Q: The target is a DUF2642 domain-containing protein from Paenibacillus, possibly just one domain of it: MNSNQMFNYNVNQPFPHPPTSHHVVVHPVDPYVVETLKSMIGKYVVLETTRGRIDGCVVDSKPDHVILDVYGKKFFVRISEIVWIMPN

The starting design is a 72-residue minibinder: SYIVFEVKRIERISKNVYKVTMRSKEGDRAVVYVDRRGRRILSERFVDPQGRPIEIENPEDVADQLVDIINQ

Where is the site?

A: It covers the target's strand from H22 to V26 and the following loop, H27 to V29, with P31, P63, D64 and R78 among its other residues. Every structure and binding outcome here is computed rather than measured. Each trial mutates the best design so far, called the reference, and is compared with it.

Q: What do R45Y, E55G and E57S do to the starting design?

A: They bring a predicted gain and are carried forward. The start has no reliable pose, but now the binder's loop pairs backbone to backbone with the target, G55 with target V29 and S57 with target H27. Y45 makes no lasting contact. Glycine may let the loop approach closely, though no mutation is isolated here.

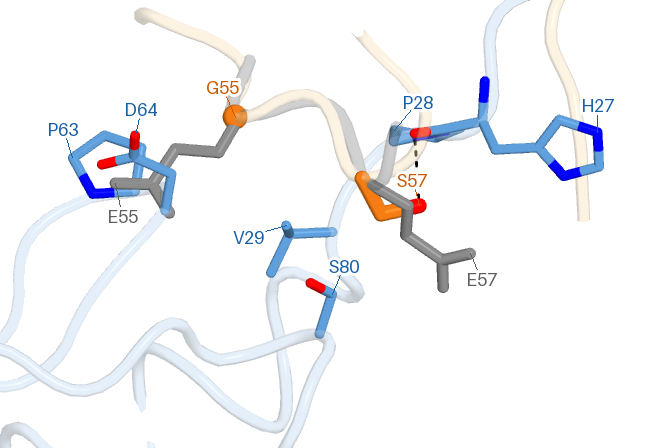
E57S and E55G near target H27, P28 and V29, with old side chains gray, new ones orange and target residues blue. Only one of the repeated predictions is pictured each time, with dashes for its possible hydrogen bonds; the text follows the consensus of the predictions, so the two can differ.

Q: How about N58M with E60Y?

A: Predicted binding is about unchanged, so the reference stays. Loop residue N58 hydrogen-bonds to the backbone of target V25 and H27 and rests against V26 and H27; methionine keeps only the H27 packing. In the helix, Y60 loses glutamate's faint contact with target R78. A new hydrogen bond from binder S57 to target S80 may partly compensate.

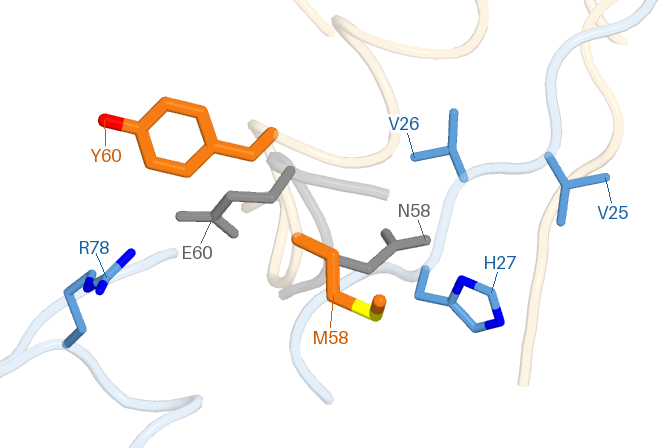
N58M and E60Y with target V25, V26, H27 and R78.

Q: And D28N, G55E and S57G?

A: That variant is predicted to bind more weakly and is dropped. No dependable pose remains. D28 has no steady contact to lose, whereas G55 and S57 bond to the target's backbone. Glutamate at 55 may crowd that pairing and bring negative charge near target D64.

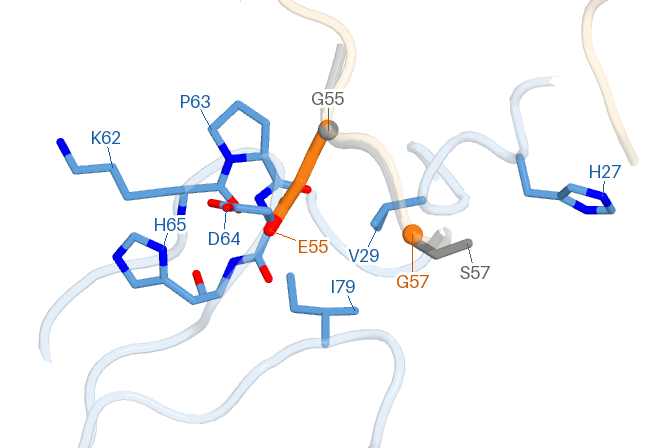
S57G and G55E with target H27, V29, P63 and D64.

Q: What comes of E6H, M22F and G55V?

A: A large predicted loss, so none is kept. In the reference, strand residue E6 grazes the target, M22 lies against target V24, and G55 pairs with target V29. The variant has no settled placement. Branched valine may obstruct the loop, although the bulkier F22 could also be responsible.

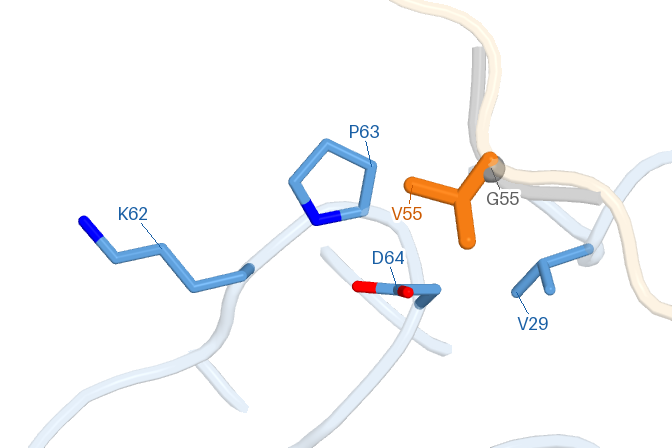
G55V with target V29, K62, P63 and D64.

Q: What about Y2M, I54V and G55L?

A: Predicted binding is weaker, and the reference stands. The pose becomes uncertain, putting in doubt the packing that Y2 provides on target V25 and H27, and I54 on target P28. Again a side chain replaces glycine at 55, suggesting limited room, but the accompanying mutations prevent firm blame.

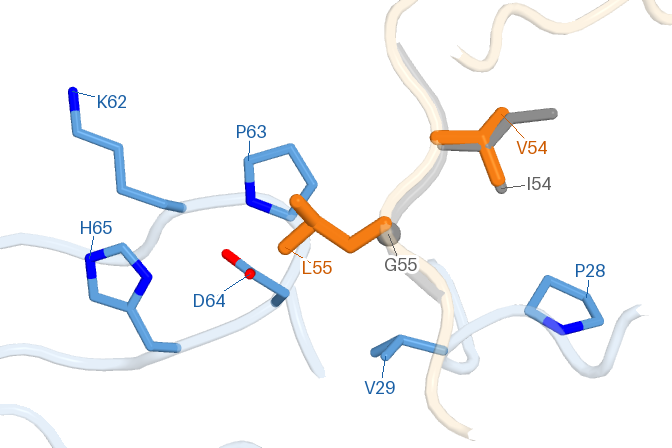
G55L and I54V with target P28, V29, P63 and D64.

Q: What does F5E do alone?

A: It is computed to be unfavorable and is discarded. F5, in the binder's first strand, pairs its backbone with target V24 and lays its ring against target V26. Glutamate leaves no reliable pose, probably because a charged group is costly to bury against valine.

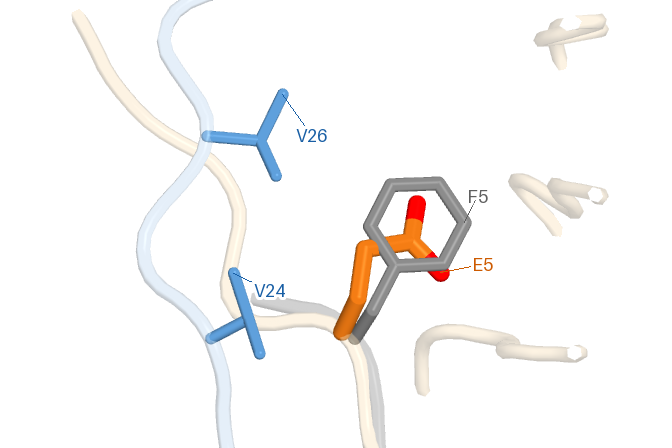
F5E with target V24 and V26.

Q: How do K8L, I10L and Q72K fare?

A: Predicted binding stays about level, and they are not adopted. Strand residues K8 and I10 only brush the target's N-terminal stretch, while terminal Q72 hydrogen-bonds to target T20. None of the replacements holds a contact, so these interactions appear dispensable.

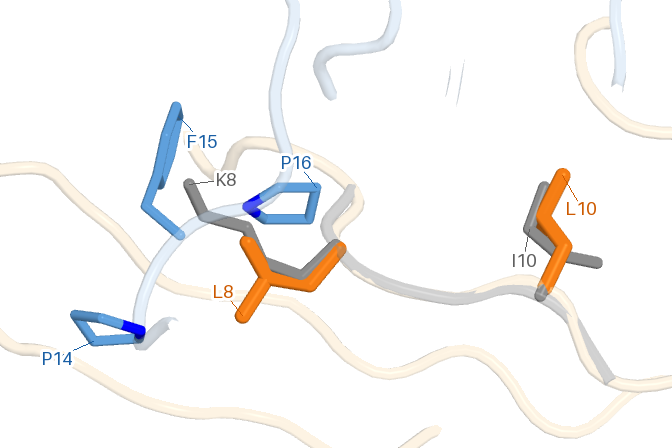
K8L and I10L with target P14, F15 and P16.

Q: And the trial with S1P, R9E and I69V?

A: It is computed to be roughly neutral, leaving the reference in place. Proline loses the backbone hydrogen bond between S1 and target H27, and E9 loses a glancing contact with target N8. In the helix, the shorter V69 gives up packing against target H22 and just reaches S21. These contacts seem to contribute little.

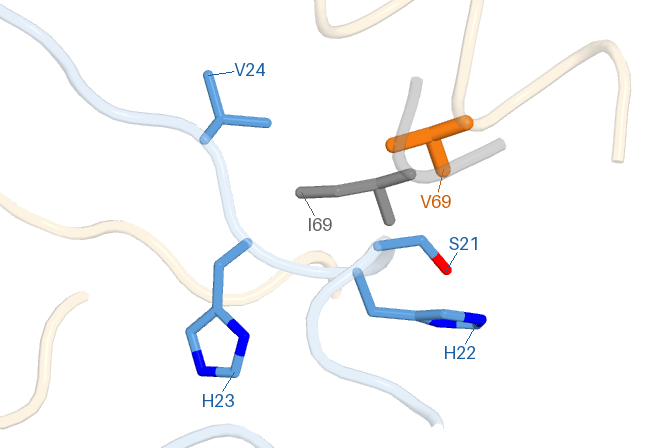
I69V with target S21, H22, H23 and V24.

Q: What happens with R12K and D61E?

A: Predicted binding is essentially unchanged, and neither is kept. Strand position 12 has no steady contact either way, and helix position 61 loses only a light touch on target V25. Both mutations preserve charge at peripheral positions, which may explain the tolerance.

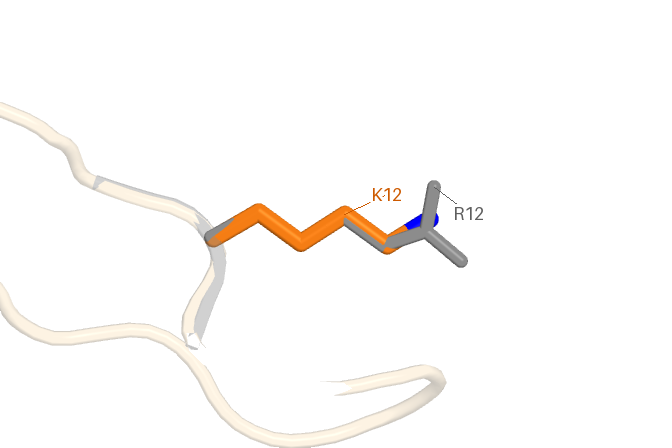
R12K, with no target residue close enough to be drawn.

Q: What about Y2R by itself?

A: There is no clear predicted gain or loss, so Y2 stays. Tyrosine lies against target V25 and H27, while arginine retains only V25. Its long aliphatic stem may stand in adequately for the ring.

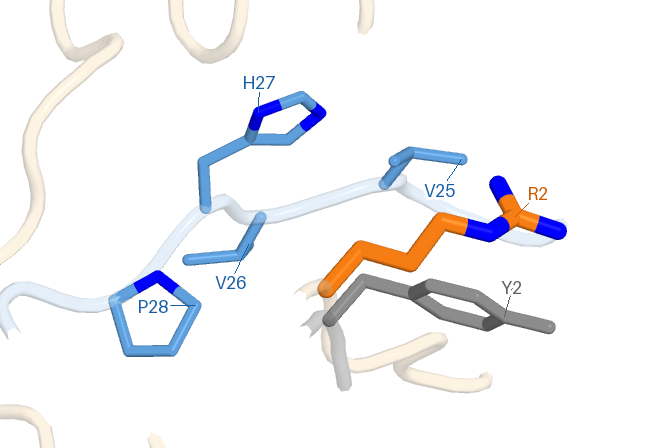
Y2R with target V25, V26, H27 and P28.

Q: And F46Y?

A: Predicted binding is improved, making this the new reference. Either ring, projecting from the binder's fourth strand, sits against target V26, and the added hydroxyl shows no hydrogen bond to the target. Elsewhere, binder E6 gains packing with target S21 while binder Q65 loses it with target V25. These contacts do not clearly explain the gain.

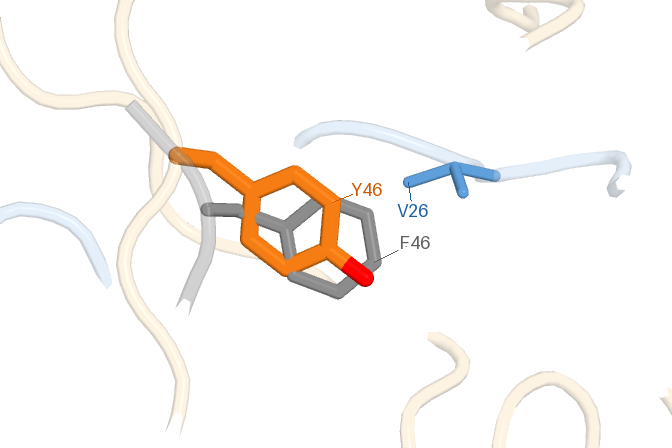
F46Y with target V26.

Q: What follows from R23L, V31I and I56F?

A: The variant is predicted to bind more tightly, and all three are carried forward. Strand positions 23 and 31 hold no target contact before or after. Loop position 56 still meets target V26, now with a larger, aromatic side chain, and binder Y46 also reaches target P28. Better filling of this nonpolar patch is plausible, but the credit cannot be assigned to one mutation.

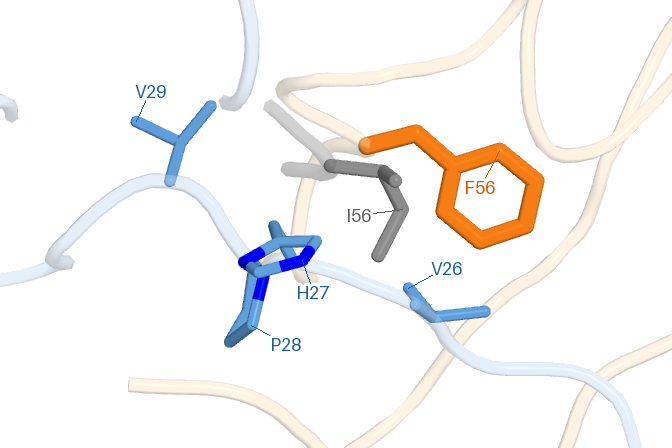
I56F with target V26, H27, P28 and V29.

Q: How about E44F, G55I and Q65S?

A: Predicted binding is much weaker, and the set is rejected. No trustworthy pose emerges. Replacing strand residue E44 removes a like charge near target D64, but isoleucine may disrupt the pairing of position 55 with target V29. Serine may also be too short to replace helix residue Q65, which packs against target V24 and V25 and hydrogen-bonds to the latter's backbone.

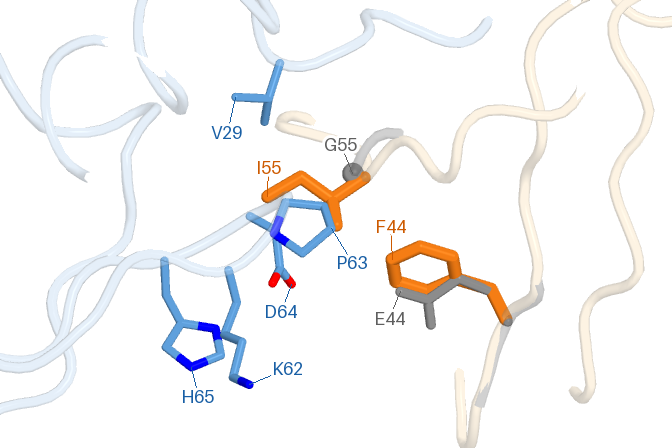
G55I and E44F with target V29, K62, P63 and D64.

Q: What do F5R, I54L and F56N do?

A: They are computed to be strongly unfavorable and are left behind. In the reference, F5 and F56 both cover target V26, and I54 rests on target P28 and P31. The variant cannot be placed with confidence. Exchanging both rings for polar groups likely dismantles the hydrophobic cluster, though the altered shape at 54 may contribute.

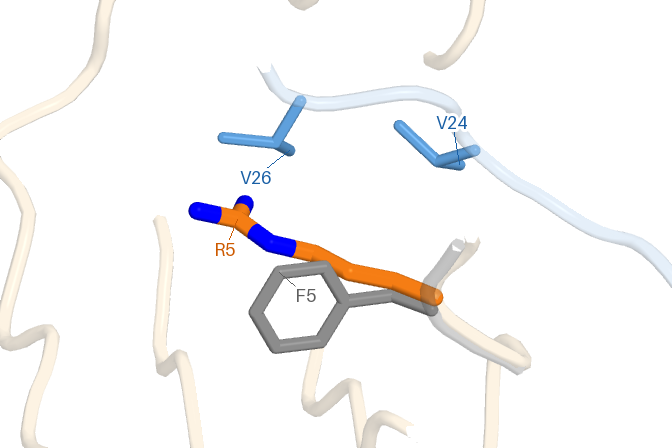
F5R with target V24 and V26.

Q: And F56L alone?

A: Predicted binding is about the same, so F56 remains. Leucine still packs against target V26, although binder Y46 loses target P28 and binder E44 is no longer close to target D64. Position 56 seems to accept nonpolar bulk without needing a ring.

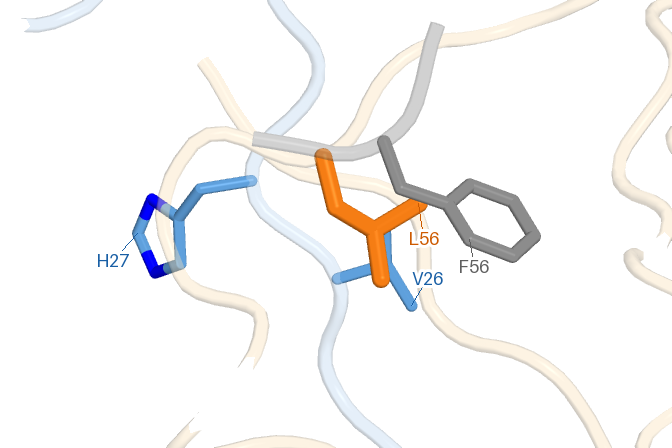
F56L with target V26 and H27.

Q: What is the outcome of Y46L with Q65S?

A: A predicted loss, and the reference holds. Where tyrosine covers target V26 and P28, leucine only skims V26. Serine keeps target V24 but loses glutamine's packing and hydrogen bond at target V25. Both replacements may lack reach, and new packing by binder E6 and V62 does not make up the difference.

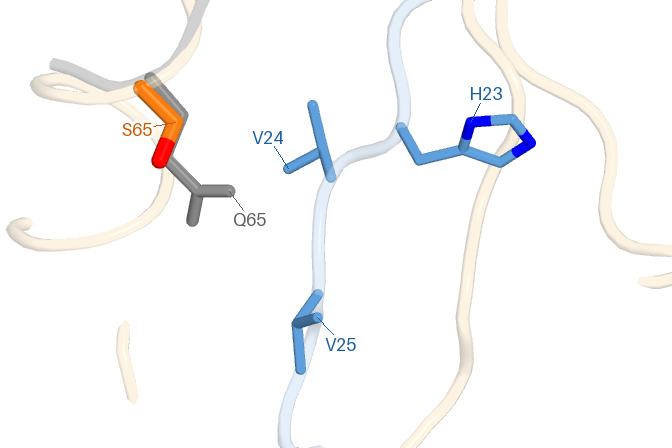
Q65S with target H23, V24 and V25.

Q: What does E44D do?

A: Predicted binding is reduced, so E44 stays. Both acids lie near target D64, but aspartate presses directly against it while also forming a salt bridge with target R78. Repulsion between the touching acids may outweigh that new attraction.

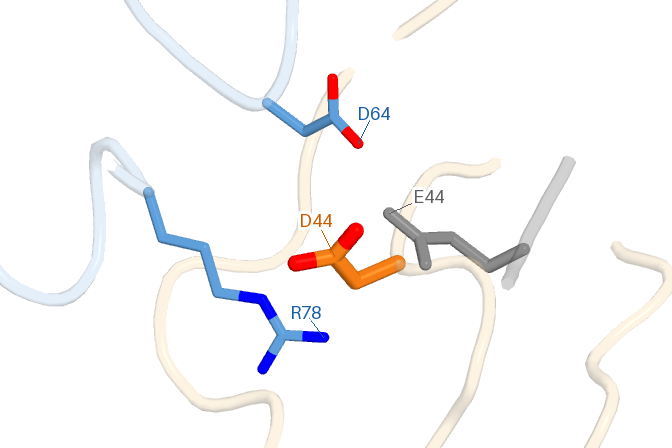
E44D with target D64 and R78.

Q: How do I3L and Q72L fare?

A: Predicted binding is stronger, and both enter the reference. Strand position 3 keeps its backbone pairing with target V26 but loses packing against target P28. At the binder's end, L72 grazes target Y9 as well as H22, which glutamine already brushes. The contacts offer no clear reason for the gain.

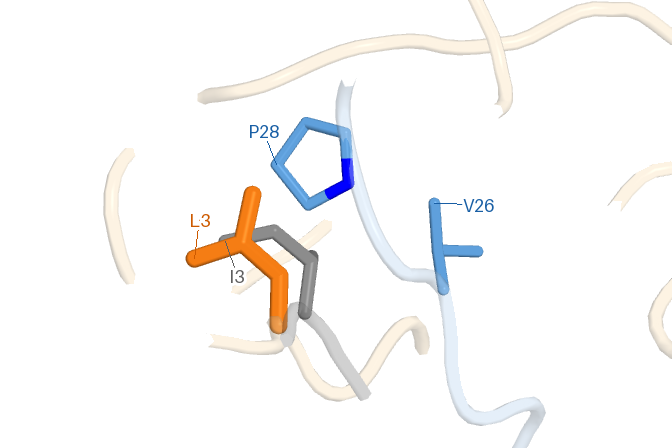
I3L with target V26 and P28.

Q: And Y2R, L3I and E44D together?

A: They give a large predicted loss and are not kept. R2 loses target H27, I3 regains target P28, and D44 presses on target D64, this time without the R78 salt bridge. Binder R52 and S57 also lose packing against target P31 and H27, respectively. E44D is a likely contributor given its predicted cost alone, and undoing I3L may add to it.

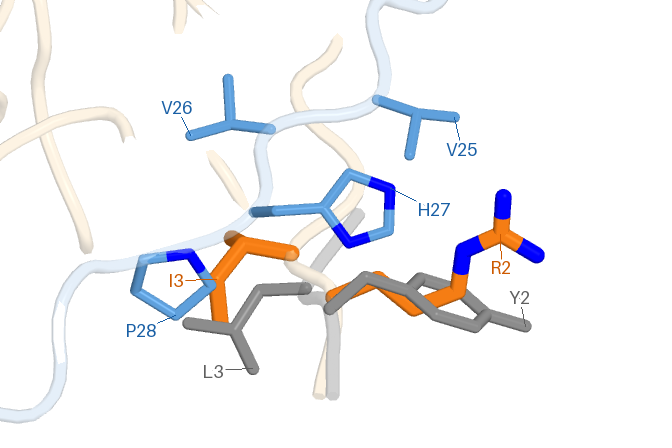
Y2R and L3I with target V25, V26, H27 and P28.

Q: Which design is best overall?

A: The one carrying I3L, R23L, V31I, R45Y, F46Y, E55G, I56F, E57S and Q72L. It has a confidently modelled interface and is predicted to bind far more tightly than the start: SYLVFEVKRIERISKNVYKVTMLSKEGDRAIVYVDRRGRRILSEYYVDPQGRPIGFSNPEDVADQLVDIINL

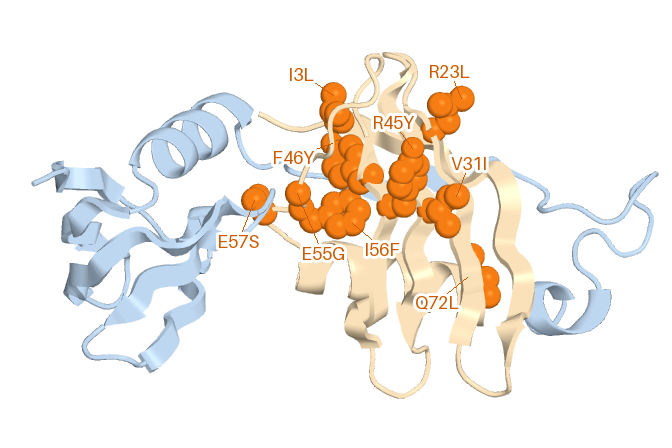
The final complex, with the target pale blue, the binder pale orange and side chains that differ from the start as orange spheres.

Q: What does this target want from a binder?

A: The predictions favor backbone pairing supported by nonpolar packing. Binder L3, F5 and V7 pair with target V26, V24 and H22, while binder G55 and S57 pair with target V29 and H27.

Around target V26 and P28, they favor phenylalanine at binder position 5, tyrosine over phenylalanine at 46, and a sizeable hydrophobic residue, phenylalanine or leucine, at 56. Binder I54 covers target P28 and P31, and binder M22 and L66 cover target V24. Glutamine at 65 appears useful for reaching the target's backbone, while binder positions 8, 9, 10, 12 and 61 tolerate the changes tried.

The predictions argue against charge at binder position 5 and aspartate at 44, beside target D64. They also favor keeping glycine at 55: every variant that replaces it loses a reliable pose, though each carries other mutations too.